# Side-chain swaps in a nanobody against a dinitrogenase iron-molybdenum cofactor protein

The target is the dinitrogenase iron-molybdenum cofactor protein from Spirochaetota, or possibly one domain of it.

Target sequence: MEQKKMKIAFPSNDRKHVEEHFGHAKEFVFCTLENGKVEATEYVTPPAHAPGVIPAFVHEQGASAIITGGMGGMAVDIFKGHGIDVILGATGTIEENLETFIKGDLESTGSVCDHSHDHG

Starting nanobody, numbered sequentially along the chain: QLQLVESGGGLVQPGGSLRLSCEASGFSVRIAVMYWYRQAPGKQRELVAFIKLLGIIDYADSVKGRFTISRDNAKNTVYLQMNSLRPEDTAIYYCAKRLRGGDERYLYWGKGTPVTVSS

Predicted starting complex, target first:
């Protein structure tokens, strides 16, 4: 049976907590999951925020999901266009969110940011 | 808005096969825990199969070896392939999605698709 890897993106300013907005984060934390465990963690500085730039960056890093607090609807559509699943409403630590995600209990709350600084 | 739409149920003879589909909207089946349940007349709903992230799958003992759960992430659809059907498999089959637990684990349910296995 082929084991599958999945890479999850988190915007973060302190490498520990999930940031509210993906476009203002100092870094992205990429966690690779394999066999239900975190097998690798990478810290990458994103390019400057501009329409479509962050979703393309996340796509090029090989992530298949992004977990963040909020995101504008246009950005959600752009991530989905890259085949990246979007989970909104996340709070707390990356570790906590990963544990919940691996269990299959992490829900997107549908919290789309009404402040449209977010063009992707 | 979450939506689960089951299809593929019907009347089939013992030994026959059916493939049930559950088309999902409002979330991605790739990152969800998805279930098939069934409810026979006069009985409680019972778990038939589940599929989790990273390919984790399991089945109720009564269907193991005869039923196969799968998903197609591109179509955002979960399937239940039912082979070697028996009259005891007659039930309404429900697709369900695990929700983040409040006080208890909760499921979001589809409307169901009826399956009758009869001569």
């Amino acid at each position: 049976m082929e084991q599958k890897k999945m890479k999850i993106a988190f915007p973060s300013n302190d490498r520990k907590h999930v940031e509210e907005h993906f476009g203002h984060a100092k870094e992205f934390v990429f966690c690779t999951l394999e066999n239900g465990k975190v097998e690798a963690t990478e810290y990458v500085t994103p390019p400057a925020h501009a329409p479509g730039v962050i979703p393309a960056f996340v796509h090029e890093q090989g992530a298949s999901a992004i977990i963040t607090g909020g995101m504008g609807g246009m950005a959600v559509d752009i991530f989905k266009g890259h085949g990246i699943d979007v989970i909104l409403g996340a709070t707390g630590t990356i570790e906590e969110n990963l544990e919940t995600f691996i269990k299959g209990d992490l829900e997107s709350t549908g919290s789309v940011c009404d402040h449209s600084h977010d063009h992707g | 808005q979450l939506q689960l739409v089951e299809s593929g149920g019907g009347l089939v003879q013992p030994g026959g096969s059916l493939r049930l589909s559950c088309e999902a909207s409002g979330f991605s089946v790739r990152i969800a825990v998805m279930y098939w349940y069934r409810q026979a007349p006069g009985k409680q709903r019972e778990l038939v199969a589940f599929i989790k992230l990273l390919g984790i799958i399991d089945y109720a003992d009564s269907v193991k070896g005869r039923f196969t759960i799968s998903r197609d992430n591109a179509k955002n659809t979960v399937y239940l392939q039912m082979n070697s059907l028996r009259p005891e498999d007659t039930a309404i089959y429900y697709c369900a999605k695990r929700l983040r637990g409040g006080d208890e684990r909760y499921l979001y349910w589809g409307k169901g698709t009826p399956v009758t296995v009869s001569s």

The structures here are predictions, and every statement about binding is inferred from them without any measurement.

## CDR1 and CDR2 beside target D85, F101 and G104

The first candidate carries S28→K in CDR1 of the binder, and predicted affinity falls. S28 forms a hydrogen bond with target D85, whereas the lysine variant has no reliably predicted position on the target. A positive charge near an aspartate looks attractive, but lysine carries its charge on a long chain, which may overshoot a partner that serine can reach. The starting design remains the template, the best design so far and the basis for the next swap.

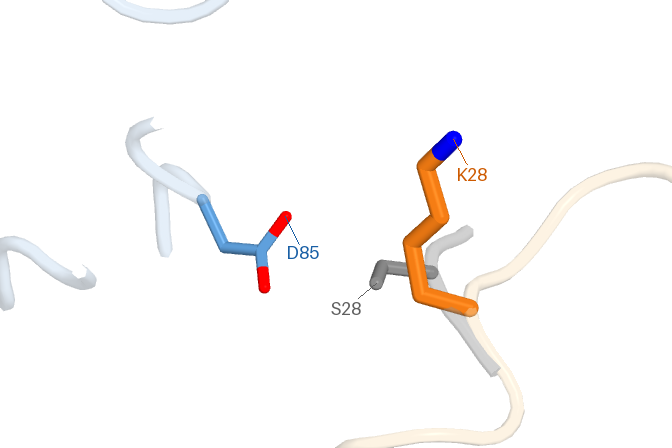
Binder S28→K near target D85, with the old side chain in gray, the new one in orange and target residues in blue. Dashes in these pictures mark polar contacts in a single prediction; the text follows the consensus of the predictions, so the two can differ.

With L53→I in CDR2, predicted affinity is essentially unchanged. Leucine rests against target F101, and isoleucine keeps that contact while also touching target I102. The two side chains are equal in size and differ in where they branch, so they probably cover this hydrophobic patch about equally well. The added contact brings no clear benefit, and the template keeps L53.

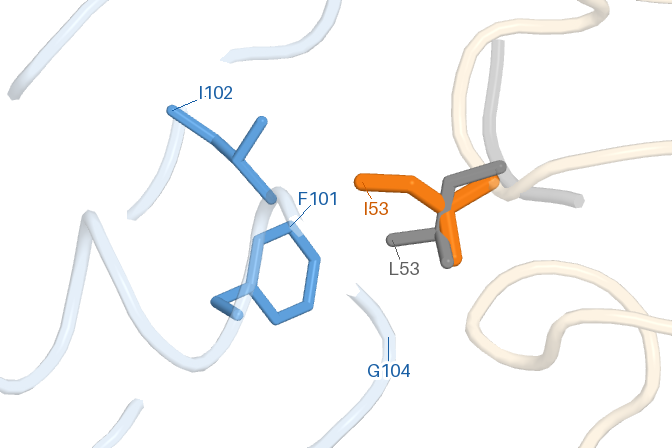
Binder L53→I beside target F101, I102 and G104.

The swap R30→H in CDR1 lowers predicted affinity. R30 does several jobs: it lies against target M6, donates hydrogen bonds to the backbone of target S64 and G83, and forms a salt bridge with target D85. With histidine, the modelled complex becomes uncertain. Histidine is shorter and mostly uncharged at neutral pH, so it is unlikely to reproduce this network.

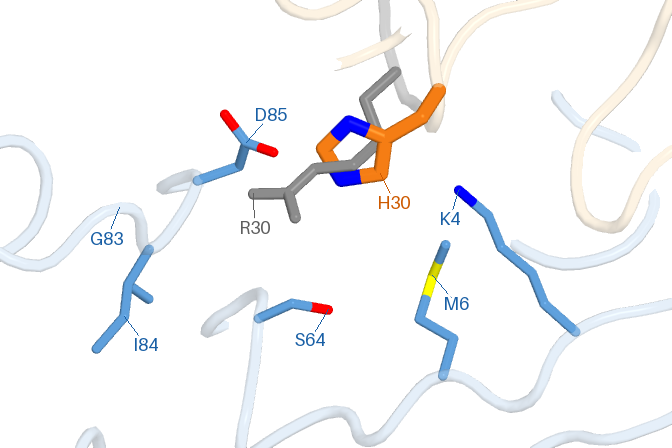
Binder R30→H among target residues including M6, S64, G83 and D85.

Predicted affinity falls when the candidate carries V33→Q. The binder's valine sits against target G104, and the glutamine variant yields no dependable arrangement. Because glycine has no side chain, a residue that touches it comes close to the target backbone. Glutamine may be too long or too polar for that space.

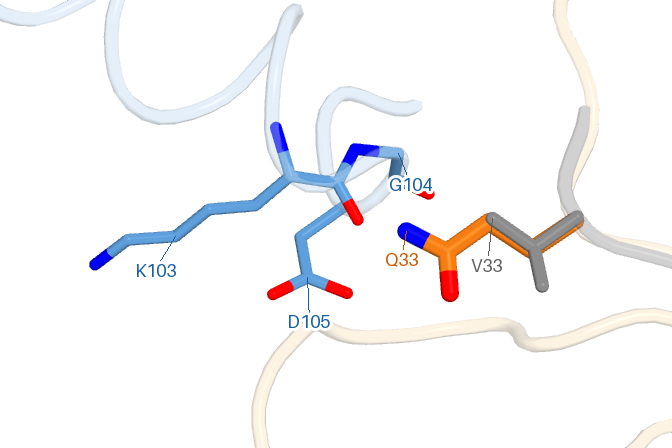
Binder V33→Q, with the variant laid onto the template's pose, near target K103, G104 and D105.

At the same position, V33→L brings a fall in predicted affinity. Leucine preserves the hydrophobic character of the valine that meets target G104, yet this complex is also poorly defined. Polarity alone therefore cannot explain both results. Glutamine and leucine each reach farther than valine and lack its β-branch, which suggests that the site prefers a compact shape. V33 stays.

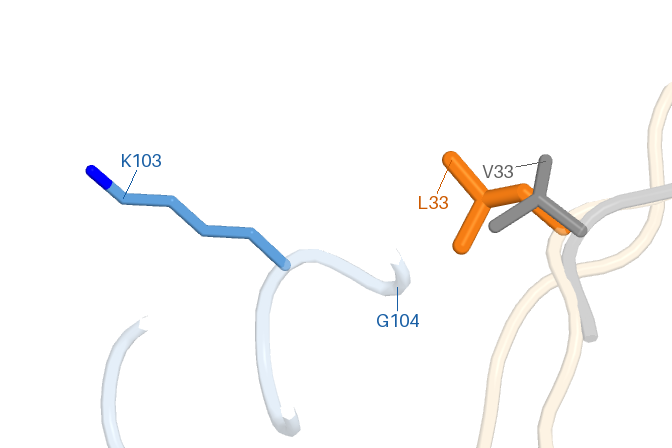
Binder V33→L next to target K103 and G104.

## CDR3 away from the target surface

The next candidate has D103→G in CDR3, and predicted affinity rises. Neither the aspartate nor the glycine makes a persistent contact with the target, so direct contacts do not explain the gain. Removing a negative charge or allowing the loop more backbone conformations might help, but both ideas are conjecture. This candidate becomes the template.

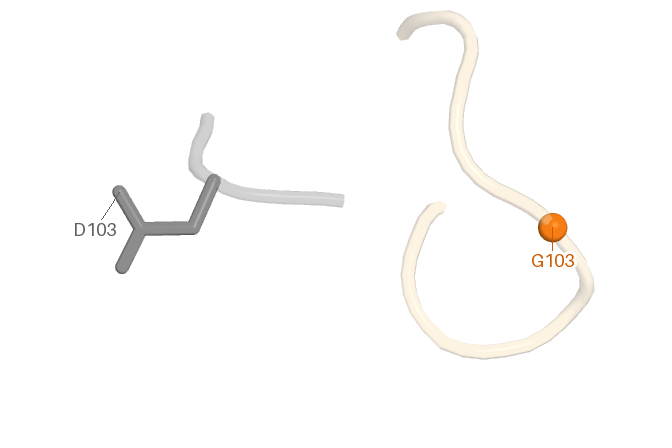
Binder D103→G, with the old binder laid onto the new pose and no target residue close enough to draw.

## CDR1 and CDR2 around target M6, D85 and F101

On this template, R30→F makes predicted affinity fall sharply. Arginine's links to target M6, S64, G83 and D85 give way to a complex that cannot be placed with confidence. Phenylalanine could in principle lie against a methionine, but its ring offers neither a charge nor hydrogen bond donors. Together with the histidine result, this suggests that arginine's reach and polar tip matter more than bulk.

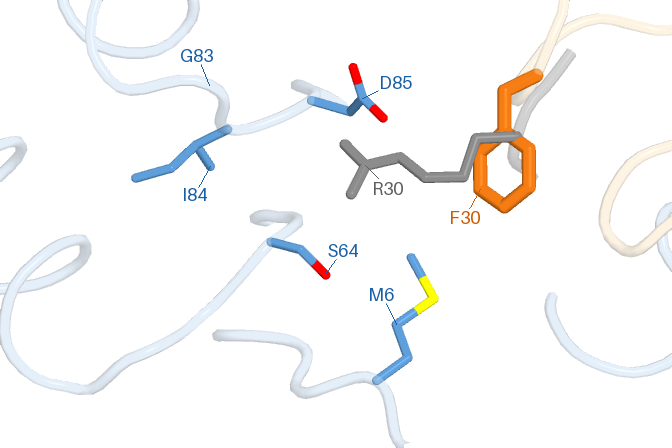
Binder R30→F with target M6, S64, G83, I84 and D85.

L53→I is tested again, now alongside G103, and predicted affinity holds about level. As before, isoleucine touches target F101 and I102 where leucine touches only F101. The position tolerates either isomer in both backgrounds, and the swap is not carried forward.

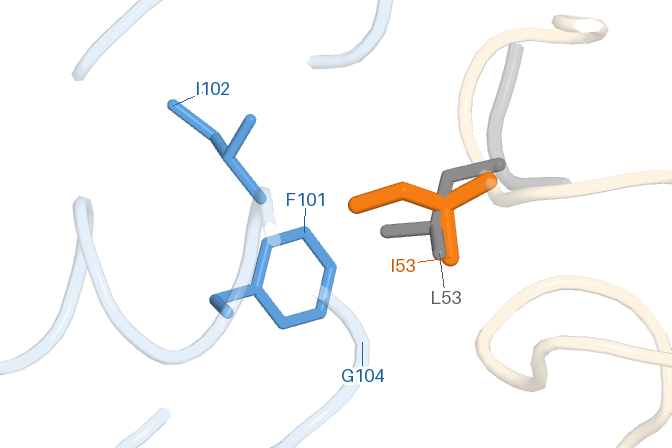
Binder L53→I on the G103 template, near target F101, I102 and G104.

A large fall in predicted affinity follows L54→G. In the template, L54 nestles against target K5, M6 and L33, while the glycine variant has no well-defined binding geometry. Leucine suits the nonpolar side chains of M6 and L33 and the hydrocarbon portion of K5. Glycine removes that packing surface and may also loosen CDR2.

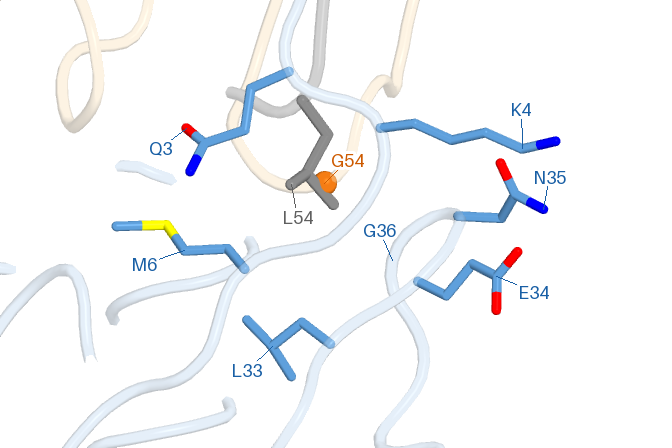
Binder L54→G and nearby target residues, including Q3, M6 and L33.

For S28→H, predicted affinity drops steeply. The template has the serine hydrogen bond to target D85, and the histidine variant gives no trustworthy structure to compare with it. Both a flexible lysine and a rigid ring have now fared worse than serine. The simplest inference is that this position has room for only a small side chain.

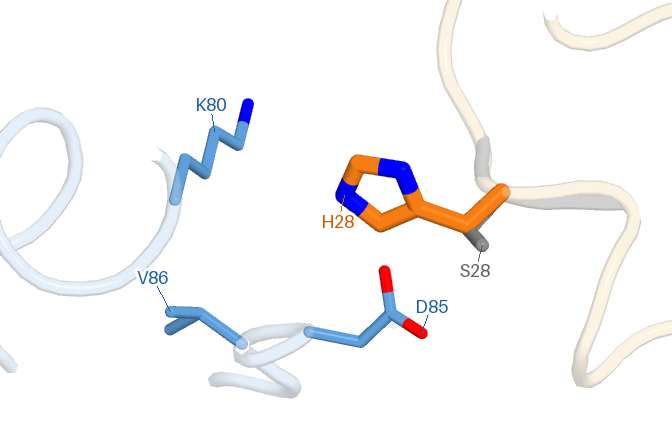
Binder S28→H, with the variant laid onto the template's pose, beside target K80, D85 and V86.

The candidate with I31→D loses a great deal of predicted affinity. I31 fits among target M6, D85, I87 and F101, a largely hydrophobic group, and the prediction no longer settles on a complex once aspartate replaces it. A carboxylate here would have to shed water and sit near the negative charge of target D85. Either cost could account for the loss, and the template keeps I31.

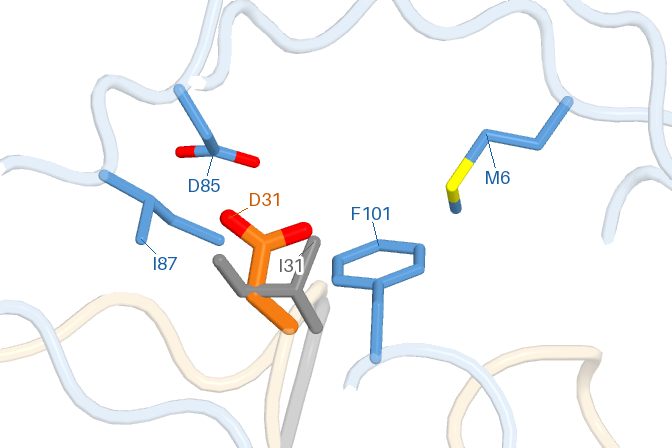
Binder I31→D, with the variant laid onto the template's pose, among target M6, D85, I87 and F101.

## CDR3 along the target loop from D105 to C113

With R100→V, predicted affinity rises sharply. R100 has a backbone hydrogen bond to target E107 in the starting design, but in the current template it only grazes target D105. Valine packs against D105 and restores the backbone bond to E107. Elsewhere, binder V33 regains its contact with target G104.

Arginine might seem the natural partner for two acidic residues, but it forms no salt bridge with either. Valine's β-branched side chain favors an extended backbone and may hold the main chain in position for hydrogen bonding. V100 joins G103 in the template.

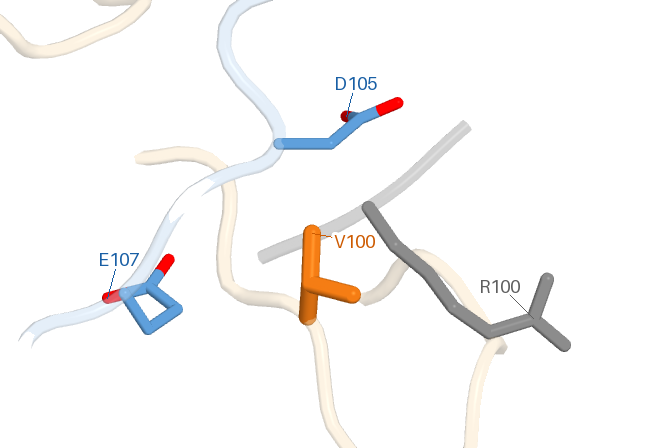
Binder R100→V beside target D105 and E107.

The swap V100→K sends predicted affinity far down. Lysine merely brushes target D105 and E107, without valine's packing or backbone bond. Binder G101 gains a backbone hydrogen bond to target D105, but binder R98 loses its bond to the backbone of target K103, and binder R105 loses its salt bridge with target D105.

Both long, positive side chains thus do much worse than valine at position 100. The changes at neighboring residues suggest that this position helps set how the whole loop lies. The template retains V100.

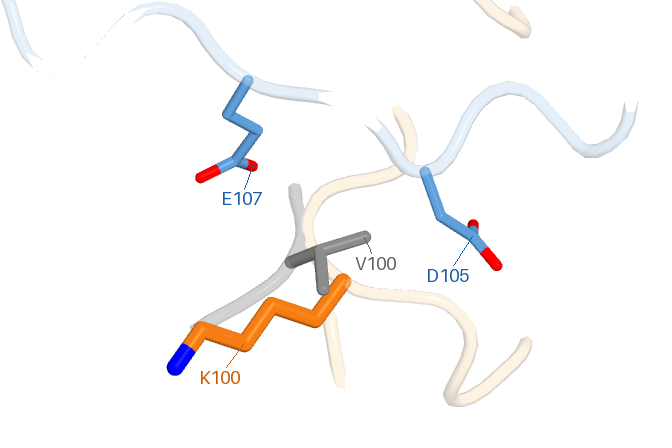
Binder V100→K beside target D105 and E107.

One residue along, G101→R raises predicted affinity. The binder's glycine has no lasting contact with the target, whereas arginine lies against target V112, and V100 now packs against target E107 as well. No new salt bridge appears, so the gain may come from the packing surface of arginine's long side chain or from a less flexible backbone. R101 is carried forward with V100 and G103.

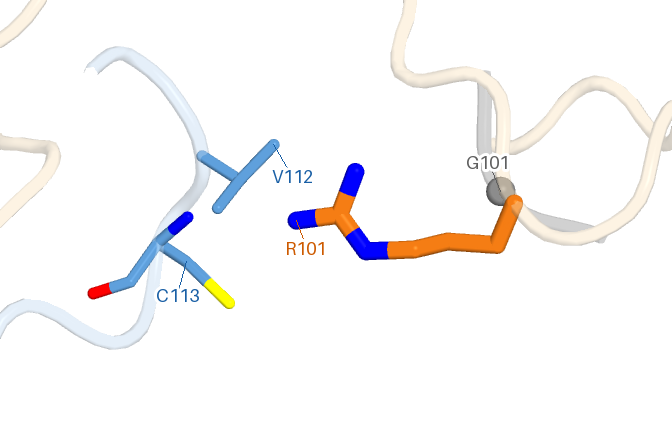
Binder G101→R near target V112 and C113.

## Contacts with target D85, L33 and D105

Predicted affinity falls with R30→S in CDR1. Serine still forms a hydrogen bond to target D85, but the salt bridge, the packing against target M6 and the bonds to the backbone of target S64 and G83 are all absent. A short polar residue apparently does only part of arginine's work. Histidine, phenylalanine and serine have each fallen short, and R30 stays.

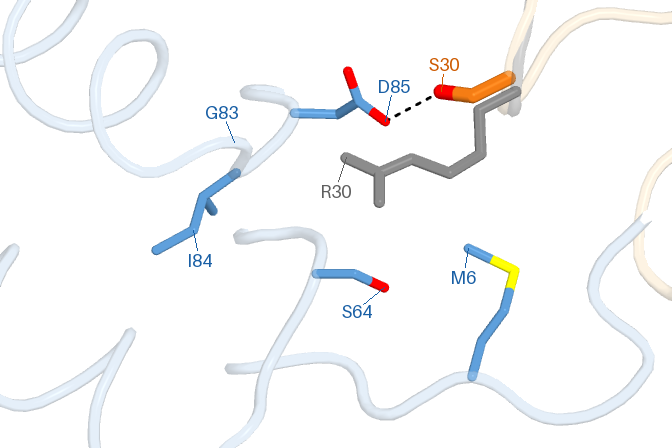
Binder R30→S with target M6, S64, G83, I84 and D85.

In CDR2, L54→Y causes a steep fall in predicted affinity. Tyrosine keeps the contacts with target M6 and L33, loses target K5 and reaches target N35 and G36. Meanwhile, the main-chain hydrogen bond between binder G55 and target Q3 disappears. The larger ring may shift the loop, costing more than its new contacts return. Since glycine also does badly, a medium-sized hydrophobic residue seems to fit best, and L54 is kept.

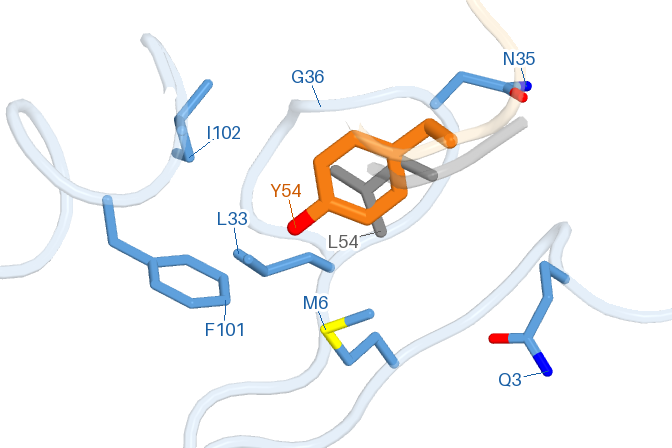
Binder L54→Y among target residues including Q3, M6, L33, N35 and G36.

When CDR3 carries R105→H, predicted affinity declines. Binder R105 forms a salt bridge with target D105, and histidine replaces it with a hydrogen bond and packing against the same residue. The partners remain in touch, but a mostly neutral ring probably attracts the carboxylate less than arginine does. The swap is not retained.

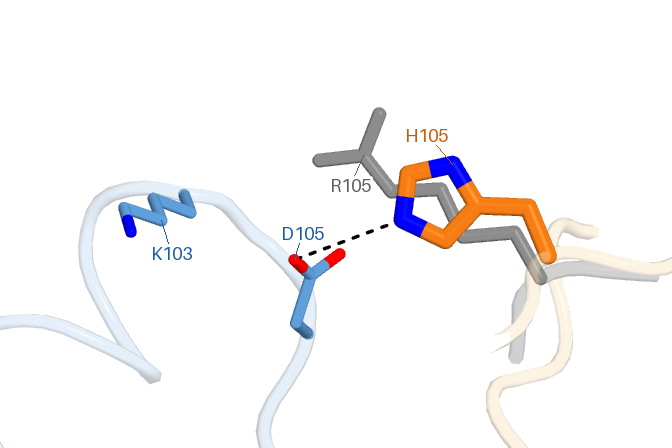
Binder R105→H near target K103 and D105.

## The whole interface

The best design combines R100→V + G101→R + D103→G, all in CDR3, and its predicted affinity is far above that of the start. Its interface is modelled with confidence.

Final sequence: QLQLVESGGGLVQPGGSLRLSCEASGFSVRIAVMYWYRQAPGKQRELVAFIKLLGIIDYADSVKGRFTISRDNAKNTVYLQMNSLRPEDTAIYYCAKRLVRGGERYLYWGKGTPVTVSS

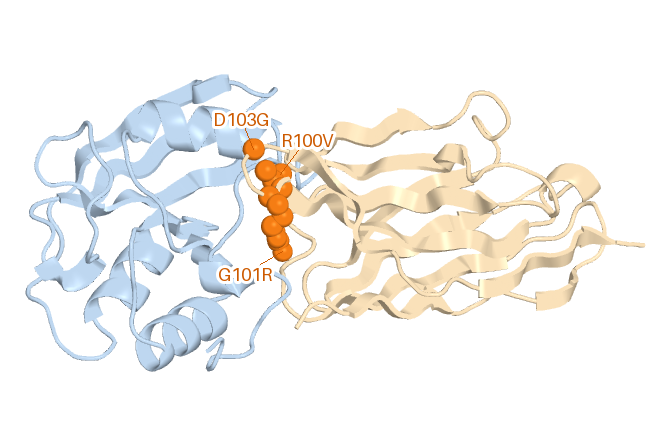
The final complex, with the target in pale blue, the binder in pale orange and the swaps R100→V + G101→R + D103→G marked by orange spheres.

Around target D85, the predictions favor a small hydrogen bonding residue at binder position 28 and an arginine at 30 that reaches both the carboxylate and the nearby backbone. The hydrophobic surface formed by target M6, L33, I87 and F101 is best matched by aliphatic side chains: isoleucine at 31, leucine at 54, and either one at 53. Opposite target G104, a compact valine is preferred at 33.

In CDR3, the predictions favor valine at 100, where the backbone bonds to target E107, and arginine at 101 against target V112. Glycine is preferred to aspartate at 103, for reasons the contacts do not reveal. Positive charge appears useful where it forms a salt bridge, as binder R105 does with target D105. Binder K97 and R98 also pair with target E107 and D105, respectively, although no candidate tests them.

The swaps to avoid, as judged by predicted affinity, are those that put larger side chains at 28 or 33, a negative charge at 31, glycine or a bulky ring at 54, or a long positive residue at 100, and those that give up the arginine at 30 or 105.